# Substitutions in a nanobody against a Microbulbifer N-acetyltransferase domain

The surface this nanobody covered centred on a helix that displayed leucine, asparagine, arginine and tyrosine, flanked by a proline-bearing loop and a polar patch of threonine and lysine. It belonged to an N-acetyltransferase domain-containing protein from Microbulbifer thermotolerans.

The target sequence: MQVFTYGAGMIRPAVPSDFQRLQALWLRTLVDAHPSIPQQVWQGKLSNFGHCLQTADLCLVYTANGKQTAEGFALITGTDQLEYLCVSPAFTKRGAGSELMRCAKRGRPQLLMTVLEENLNGRYFLQQQDFKETGRQPCAVSGQAEILMRYRPKLKAA

The starting nanobody: QVQLVESGGGLVQAGGSLRLSCGASGTGTELMALGWYRQASGKQRELVASIAGATMWGYADSVKGRFTISRDNAKNTVYLQMNSLKPEDTAVYYCKAVIPQLKYTPSYWGQGTQVTVSS

Folding the sequences together gives this model.
């Protein structure tokens, strides 16, 4: 048993049979993270999320050991845009977010993600994952700022 | 088992001041990211002030220059100083804190404290 797999989870690529579950995770977690944005706004964006799933460069799924049900995912578009990282509340205690992020970082010279100012958990998580703020811009959906964050791997000593 | 408790709300006339406090109990763990949110009747809950780490501060435009968020790590407490209060500031004020655990980083809401600003 590996220590970094505490909580007995696995990471795999998403398949089409996951997509309905991923939409549910996406909706639940985004609603919870964004108290200023009504659930109906997110529900109105489900078709856009579905398009992101179909055109993703990579979509990784976290499952409990021996299970097929997705309990978290990370979705990357455009080679370096981390569009979403969502984890079921029941599995946040198991390190699923950090495992998804570790896999998302693999082999990439950078990752870019935006996080809304009100999403304290997301802001703290990205800081702990070595993302740095590179700028802010107005959010079209709400009056709060979008925070632009960038991860770059640390240079190794020669 | 972590509990956040807000205090310091009440009734105040326009132009007055209040200081809200948010304390954490149950773990003794440092509050790593904190925000004050407010919810007026019939409205969505909105962020008014936040601290994320040492350098990521933020205020809603509607409160800039009037509200100040601060923290006292020794008391494990976060404050919201609210000056020049307006009737539009009337709301239930909630604190939200990110409190790291060994393998994960949960967040918690307080129960809220009512602020009422009379004209």
């Amino acid at each position: 048993m590996q220590v970094f797999t505490y909580g007995a989870g696995m990471i795999r690529p998403a398949v089409p049979s996951d997509f309905q579950r991923l939409q549910a995770l996406w909706l639940r977690t985004l609603v919870d993270a964004h108290p200023s944005i009504p659930q109906q706004v997110w529900q109105g964006k489900l078709s856009n999320f579905g398009h992101c799933l179909q055109t993703a460069d990579l979509c990784l799924v976290y499952t409990a050991n021996g299970k097929q049900t997705a309990e978290g995912f990370a979705l990357i578009t455009g080679t370096d845009q981390l569009e979403y990282l969502c984890v079921s509340p029941a599995f946040t205690k198991r390190g699923a977010g950090s495992e998804l992020m570790r896999c998302a970082k693999r082999g990439r010279p950078q990752l870019l993600m935006t996080v809304l100012e009100e999403n304290l958990n997301g802001r703290y998580f990205l800081q702990q994952q070595d993302f740095k703020e590179t700028g802010r811009q107005p959010c079209a959906v709400s009056g709060q700022a979008e925070i632009l964050m960038r991860y770059r791997p640390k240079l190794k000593a020669a | 088992q972590v509990q956040l408790v807000e205090s310091g709300g009440g009734l105040v006339q326009a132009g007055g001041s209040l200081r809200l406090s948010c304390g954490a109990s149950g773990t003794g763990t440092e509050l790593m990211a904190l925000g004050w949110y407010r919810q007026a009747s019939g409205k969505q809950r909105e962020l008014v002030a936040s601290i994320a780490g040492a350098t990521m501060w933020g205020y809603a435009d509607s409160v800039k220059g009037r509200f100040t968020i601060s923290r006292d790590n020794a008391k494990n407490t976060v404050y919201l100083q609210m000056n020049s209060l307006k009737p539009e500031d009337t709301a239930v004020y909630y604190c939200k804190a990110v409190i790291p655990q060994l393998k994960y980083t949960p967040s918690y809401w307080g129960q809220g404290t009512q602020v009422t600003v009379s004209s």

Numbering ran sequentially along each chain, not by an antibody scheme. At the start, the nanobody's CDR loops met the target helix at Leu120, Asn121, Arg123 and Tyr124, and CDR3 also reached target Thr92 and Lys93. The framework lay against the target's loops around Pro35 and Glu118. Structures and outcomes were computed, not measured, with each substitution's effect inferred from how favorable the predicted interface looked.

1. Phenylalanine in place of the nanobody's Gly58, valine in place of Thr105 and threonine in place of Ser107 were expected to hurt greatly. In CDR3, Ser107 and the backbone of Thr105 had hydrogen-bonded to target Asn121, while Gly58 in CDR2 had grazed target Glu117. The mutant could not be placed reliably, and the starting design remained the running best.

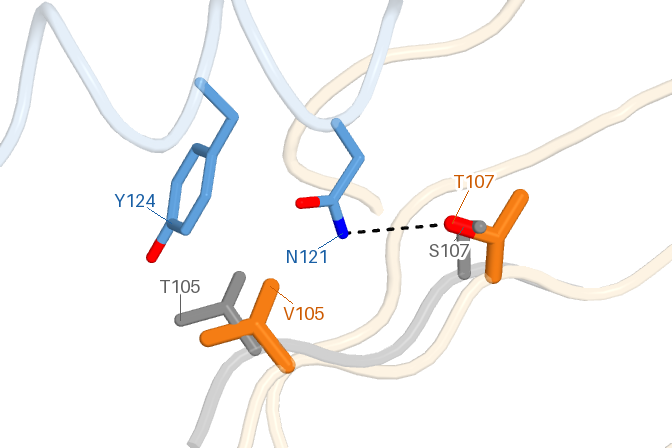
Valine in place of Thr105 and threonine in place of Ser107 are shown with target Asn121 and Tyr124, with old side chains gray, new ones orange and target residues blue. Only one of the repeated predictions is pictured each time, with dashes for its possible hydrogen bonds; the text follows the consensus of the predictions, so the two can differ.

2. Isoleucine in place of Val98, with glycine in place of Ser107, was also expected to hurt badly. Val98 in CDR3 had rested against target Leu120, Asn121 and Tyr124. No dependable complex emerged, so added bulk and the missing serine hydroxyl were only possible causes.

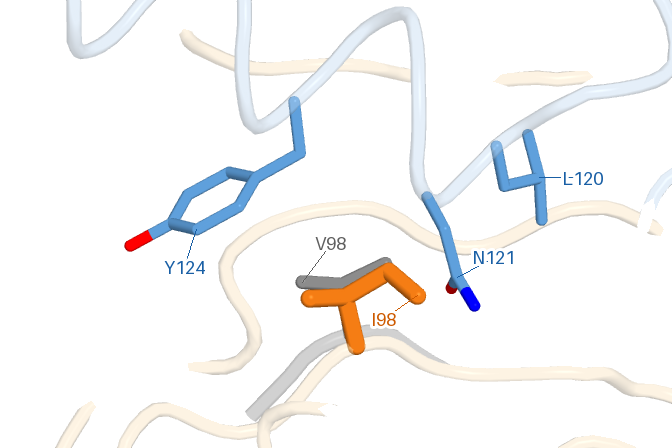
Isoleucine in place of Val98 is shown with target Leu120, Asn121 and Tyr124.

3. Glutamate in place of Leu34 and leucine in place of Ser107 were expected to hurt severely. Leu34 in CDR1 had only brushed target Leu120, and a leucine side chain could not repeat the serine's hydrogen bond to target Asn121. The mutant's position was again uncertain. Every mutant so far had replaced Ser107, though never alone.

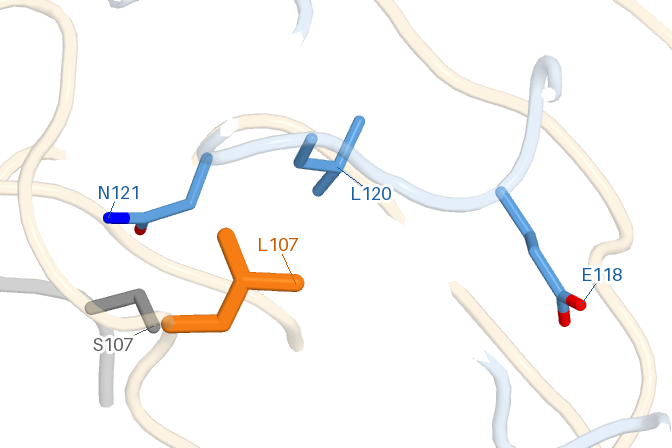
Leucine in place of Ser107 is overlaid on the earlier pose, with target Glu118, Leu120 and Asn121.

4. A mutant with tyrosine in place of both Met32 and Ser50 was expected to hurt the interface greatly. Met32 in CDR1 had leaned on target Tyr124, and Ser50 in CDR2 had hydrogen-bonded to target Arg123. The rings may have crowded the helix, but there was no trustworthy structure to confirm it.

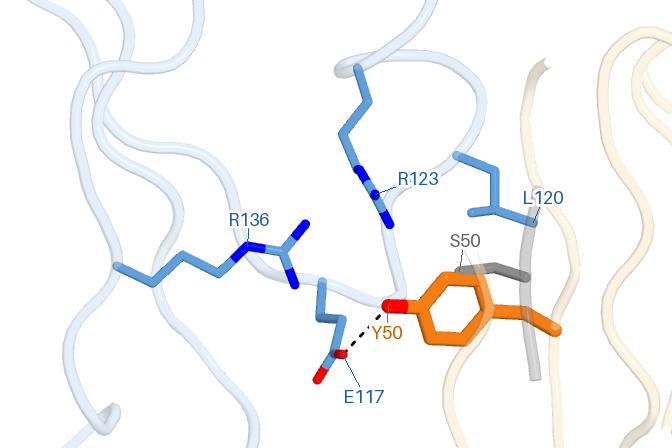
Tyrosine in place of Ser50 appears with target Glu117, Leu120 and Arg123.

5. Phenylalanine in place of Ala52 was expected to help, and this mutant became the running best. The CDR2 alanine had touched only target Arg123, whereas the ring also lay against Leu120 and Tyr124. Covering that nonpolar surface apparently outweighed the losses: the nanobody's Ser50 and Met56 gave up their hydrogen bonds to target Arg123, and Met56 left target Gln127.

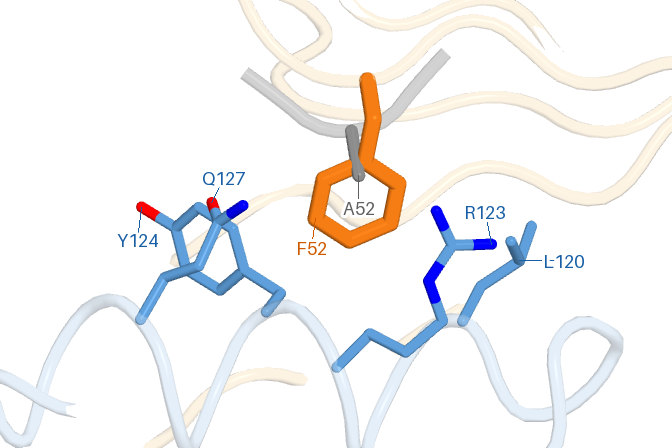
Phenylalanine in place of Ala52 is drawn with target Leu120, Arg123, Tyr124 and Gln127.

6. Lysine in place of Met32, glycine in place of Leu102 and aspartate in place of Tyr104 were together expected to help, and all were carried forward. Lys32 kept the contact with target Tyr124, and position 102 had no lasting partner before or after. Asp104 stayed against target Thr92 and Lys93 and added a hydrogen bond to the backbone of Gly95, while the backbone of nanobody Lys103 bonded to target Ser98. Carboxylates suit exposed backbone amides, but no single substitution could take the credit.

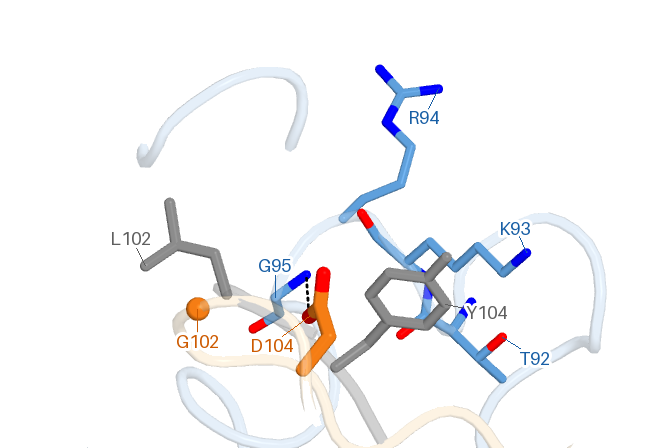
Aspartate in place of Tyr104 and glycine in place of Leu102 appear with target Thr92 through Gly95.

7. Lysine in place of Gly35 was expected to hurt severely. This CDR1 glycine had just reached target Leu120, and the mutant found no convincing placement. A long, charged side chain probably had no room beside that leucine.

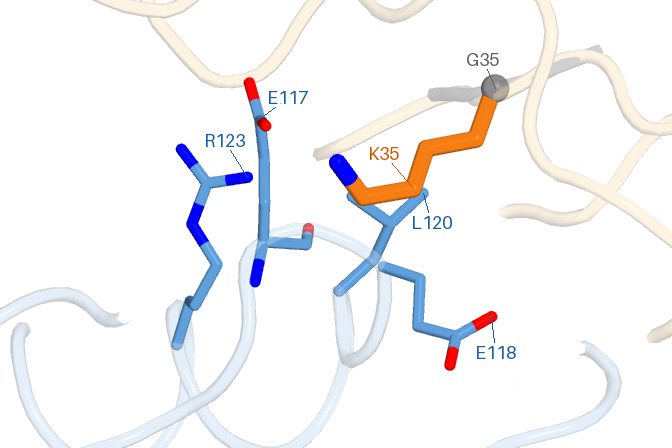
Lysine in place of Gly35 is overlaid on the earlier pose, with target Glu117, Glu118, Leu120 and Arg123.

8. Glutamate in place of Asp104 was expected to make little difference, so aspartate stayed. The longer acid kept the old contacts and added hydrogen bonds to the backbone of target Lys93 and Arg94, without any evident benefit.

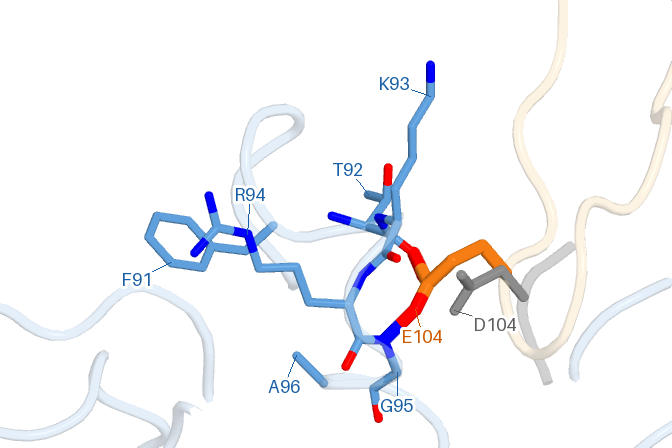
Glutamate in place of Asp104 is shown with target Phe91 through Ala96.

9. Glutamate in place of Ser50 was expected neither to help nor to hurt, and was not kept. The serine by now only skimmed target Leu120. Glutamate formed a salt bridge with target Arg123 but sat near target Glu117, so attraction and repulsion may have cancelled.

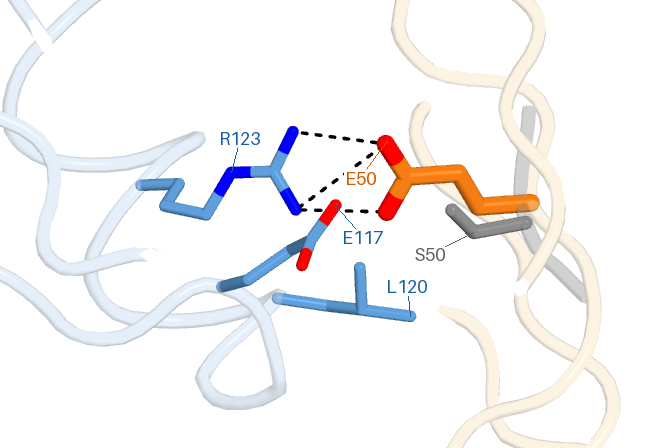
Glutamate in place of Ser50 is drawn with target Glu117, Leu120 and Arg123.

10. Phenylalanine in place of Val98 and lysine in place of Tyr108 were expected to hurt. Phe98 held target Tyr124 but lost Leu120 and Asn121, and position 108 lost its faint touch on target Lys93. The nanobody's Pro100 also left target Tyr124, and its Thr105 no longer bonded to target Asn121, suggesting that the ring had displaced CDR3.

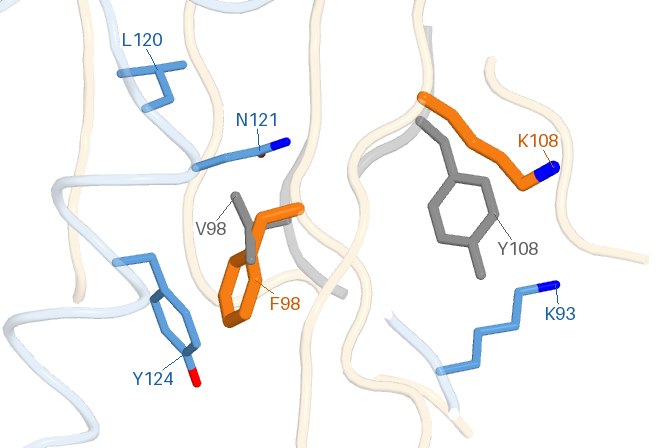
Phenylalanine in place of Val98 and lysine in place of Tyr108 appear with target Lys93, Leu120, Asn121 and Tyr124.

11. Glutamine in place of Lys32, glycine in place of Ser50 and glutamate in place of Asp104 were expected to hurt greatly. Gln32 still met target Tyr124, Gly50 had no lasting contact, and Glu104 bonded to the backbone of target Arg94 instead of Gly95. The nanobody's Phe52 gained target Gln127, while its Lys103 lost target Ser98. These modest shifts did not explain so large a drop, and Glu104 alone had been harmless.

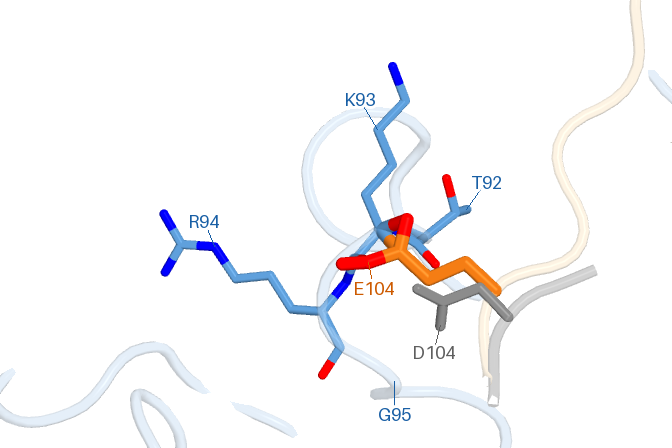
Glutamate in place of Asp104 is shown with target Thr92 through Gly95.

12. Threonine in place of Leu34 was expected to help, and it joined the running best. Both side chains only grazed target Leu120, and the nanobody's Val98 lost its contact with that leucine. The contacts left the gain unexplained.

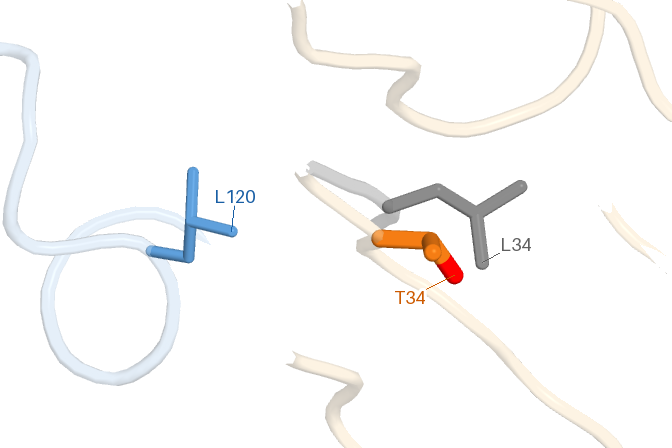
Threonine in place of Leu34 is drawn with target Leu120.

13. Asparagine in place of Ser50, tyrosine in place of Val98 and serine in place of Asp104 were expected to hurt badly. In the running best, Ser50 brushed target Leu120 and Arg123, Val98 met target Asn121 and Tyr124, and Asp104 bonded to the target backbone from Arg94 to Ala96. The mutant had no reliable placement. Another ring at position 98 was a plausible but unproven cause.

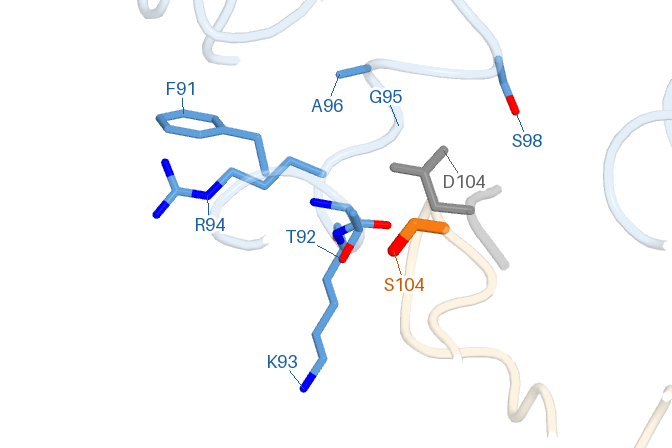
Serine in place of Asp104 is overlaid on the earlier pose, with target Phe91 through Ala96 and Ser98.

14. On its own, threonine in place of Ser107 was expected to hurt. Either residue rested against target Asn121, but with threonine the nanobody's Val98 lost its contact there. The extra methyl group may have disturbed a close fit around the asparagine.

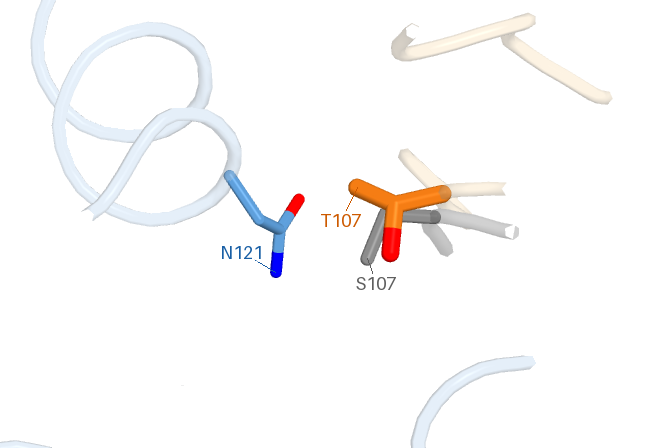
Threonine in place of Ser107 appears with target Asn121.

15. Serine in place of Asp104, now alone, was expected to change little, and aspartate was retained. Serine traded the packing on target Thr92 and Gly95, and the bonds to the target backbone, for a contact with Lys93. Those bonds therefore seemed dispensable.

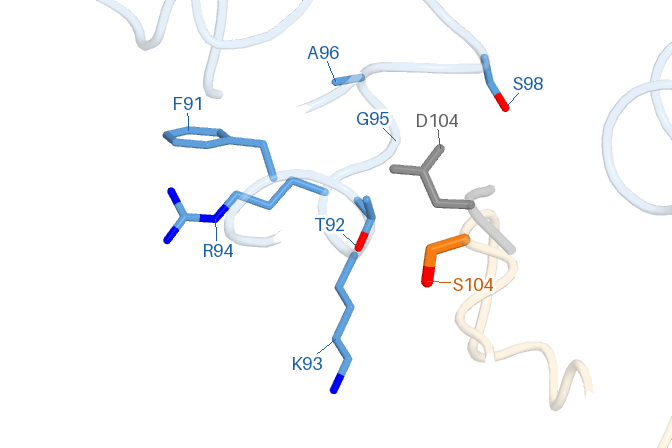
Serine in place of Asp104 is shown with target Phe91 through Ala96 and Ser98.

16. Phenylalanine in place of Thr105 and glutamate in place of Pro106 were expected to help, giving a new running best. Position 105 lost its backbone bond to target Asn121, but the ring lay against Asn121, Tyr124 and Phe125. Where proline had made only glancing contacts, Glu106 hydrogen-bonded to target Thr92 and leaned on Lys93. The nanobody's Lys96 and Val98 regained target Leu120, and its Lys103 formed a backbone bond with target Lys93, although Val98 left target Asn121 and Pro100 left target Tyr124. Aromatic packing, the new polar contacts or both could have brought the gain.

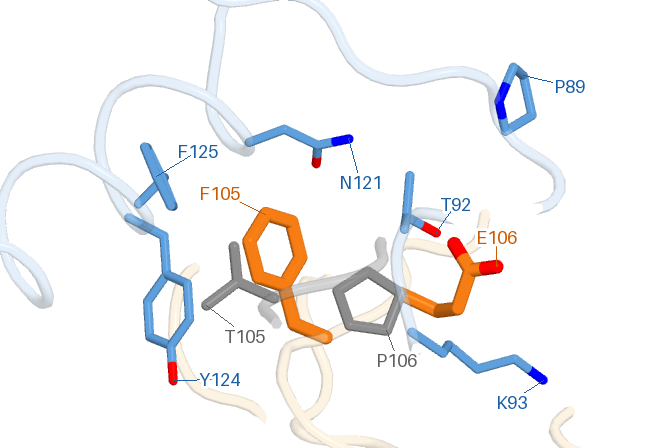
Phenylalanine in place of Thr105 and glutamate in place of Pro106 appear with target Thr92, Lys93, Asn121, Tyr124 and Phe125.

17. Histidine in place of Val98 was expected to hurt severely. It kept target Tyr124 but lost Leu120, as did the nanobody's Lys96, and nanobody Gln101 left target Lys93. A larger, more polar ring apparently could not fill the valine's place against the helix.

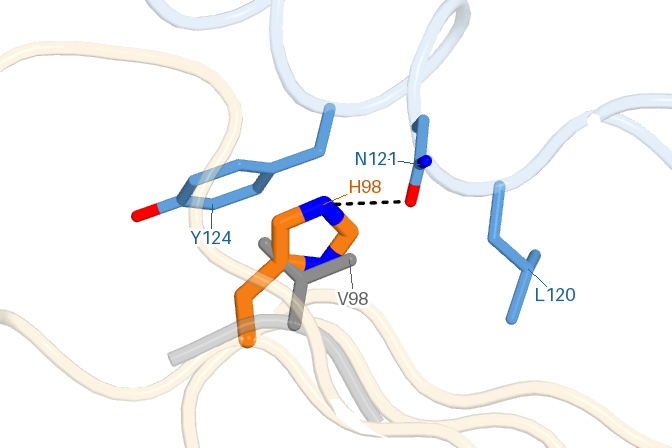
Histidine in place of Val98 is drawn with target Leu120, Asn121 and Tyr124.

18. Lysine in place of Thr34 was expected to be about neutral, so threonine stayed. Both scarcely reached target Leu120, which may explain why lysine was tolerated here, unlike at neighboring position 35.

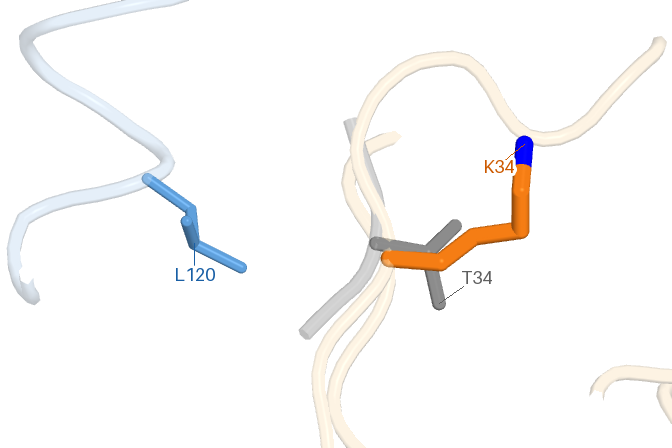
Lysine in place of Thr34 is shown with target Leu120.

The best design overall was mutant 16: QVQLVESGGGLVQAGGSLRLSCGASGTGTELKATGWYRQASGKQRELVASIFGATMWGYADSVKGRFTISRDNAKNTVYLQMNSLKPEDTAVYYCKAVIPQGKDFESYWGQGTQVTVSS

It carried Lys32, Thr34, Phe52, Gly102, Asp104, Phe105 and Glu106. Together these substitutions were expected to help greatly relative to the start, and the interface was predicted with confidence.

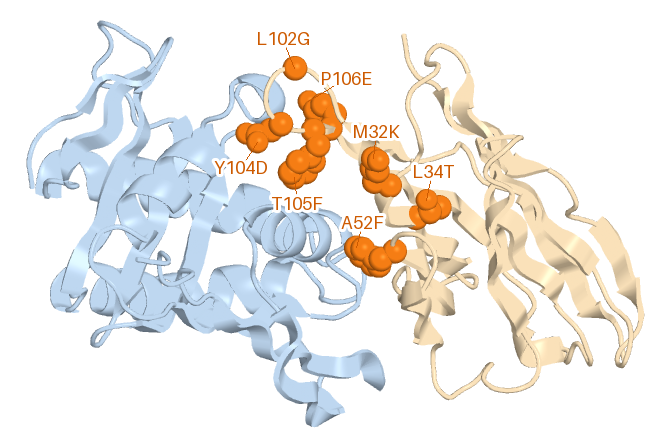
The final complex is shown with the target pale blue, the nanobody pale orange and the side chains that differ from the start as orange spheres.

The predictions favored a binder that covered the target helix from Leu120 to Phe125 with well-fitted nonpolar side chains: an aromatic ring at binder position 52, a compact valine at 98, and phenylalanine at 105, the last tested only with the Glu106 that reached target Thr92. They also favored a small serine at 107 beside target Asn121. The binder's framework residues Tyr37, Gln44, Arg45, Leu47 and Trp109 covered the adjoining target loops, though they were never varied.

There was more freedom at binder position 104, where aspartate, glutamate and serine fared alike, at 50, which accepted serine or glutamate, and at 34, where threonine did better than leucine and about as well as lysine. The predictions argued against rings at 98, lysine in place of Gly35 and replacement of Ser107. Extra hydrogen bonds or a salt bridge were not, by themselves, enough to improve the predicted interface.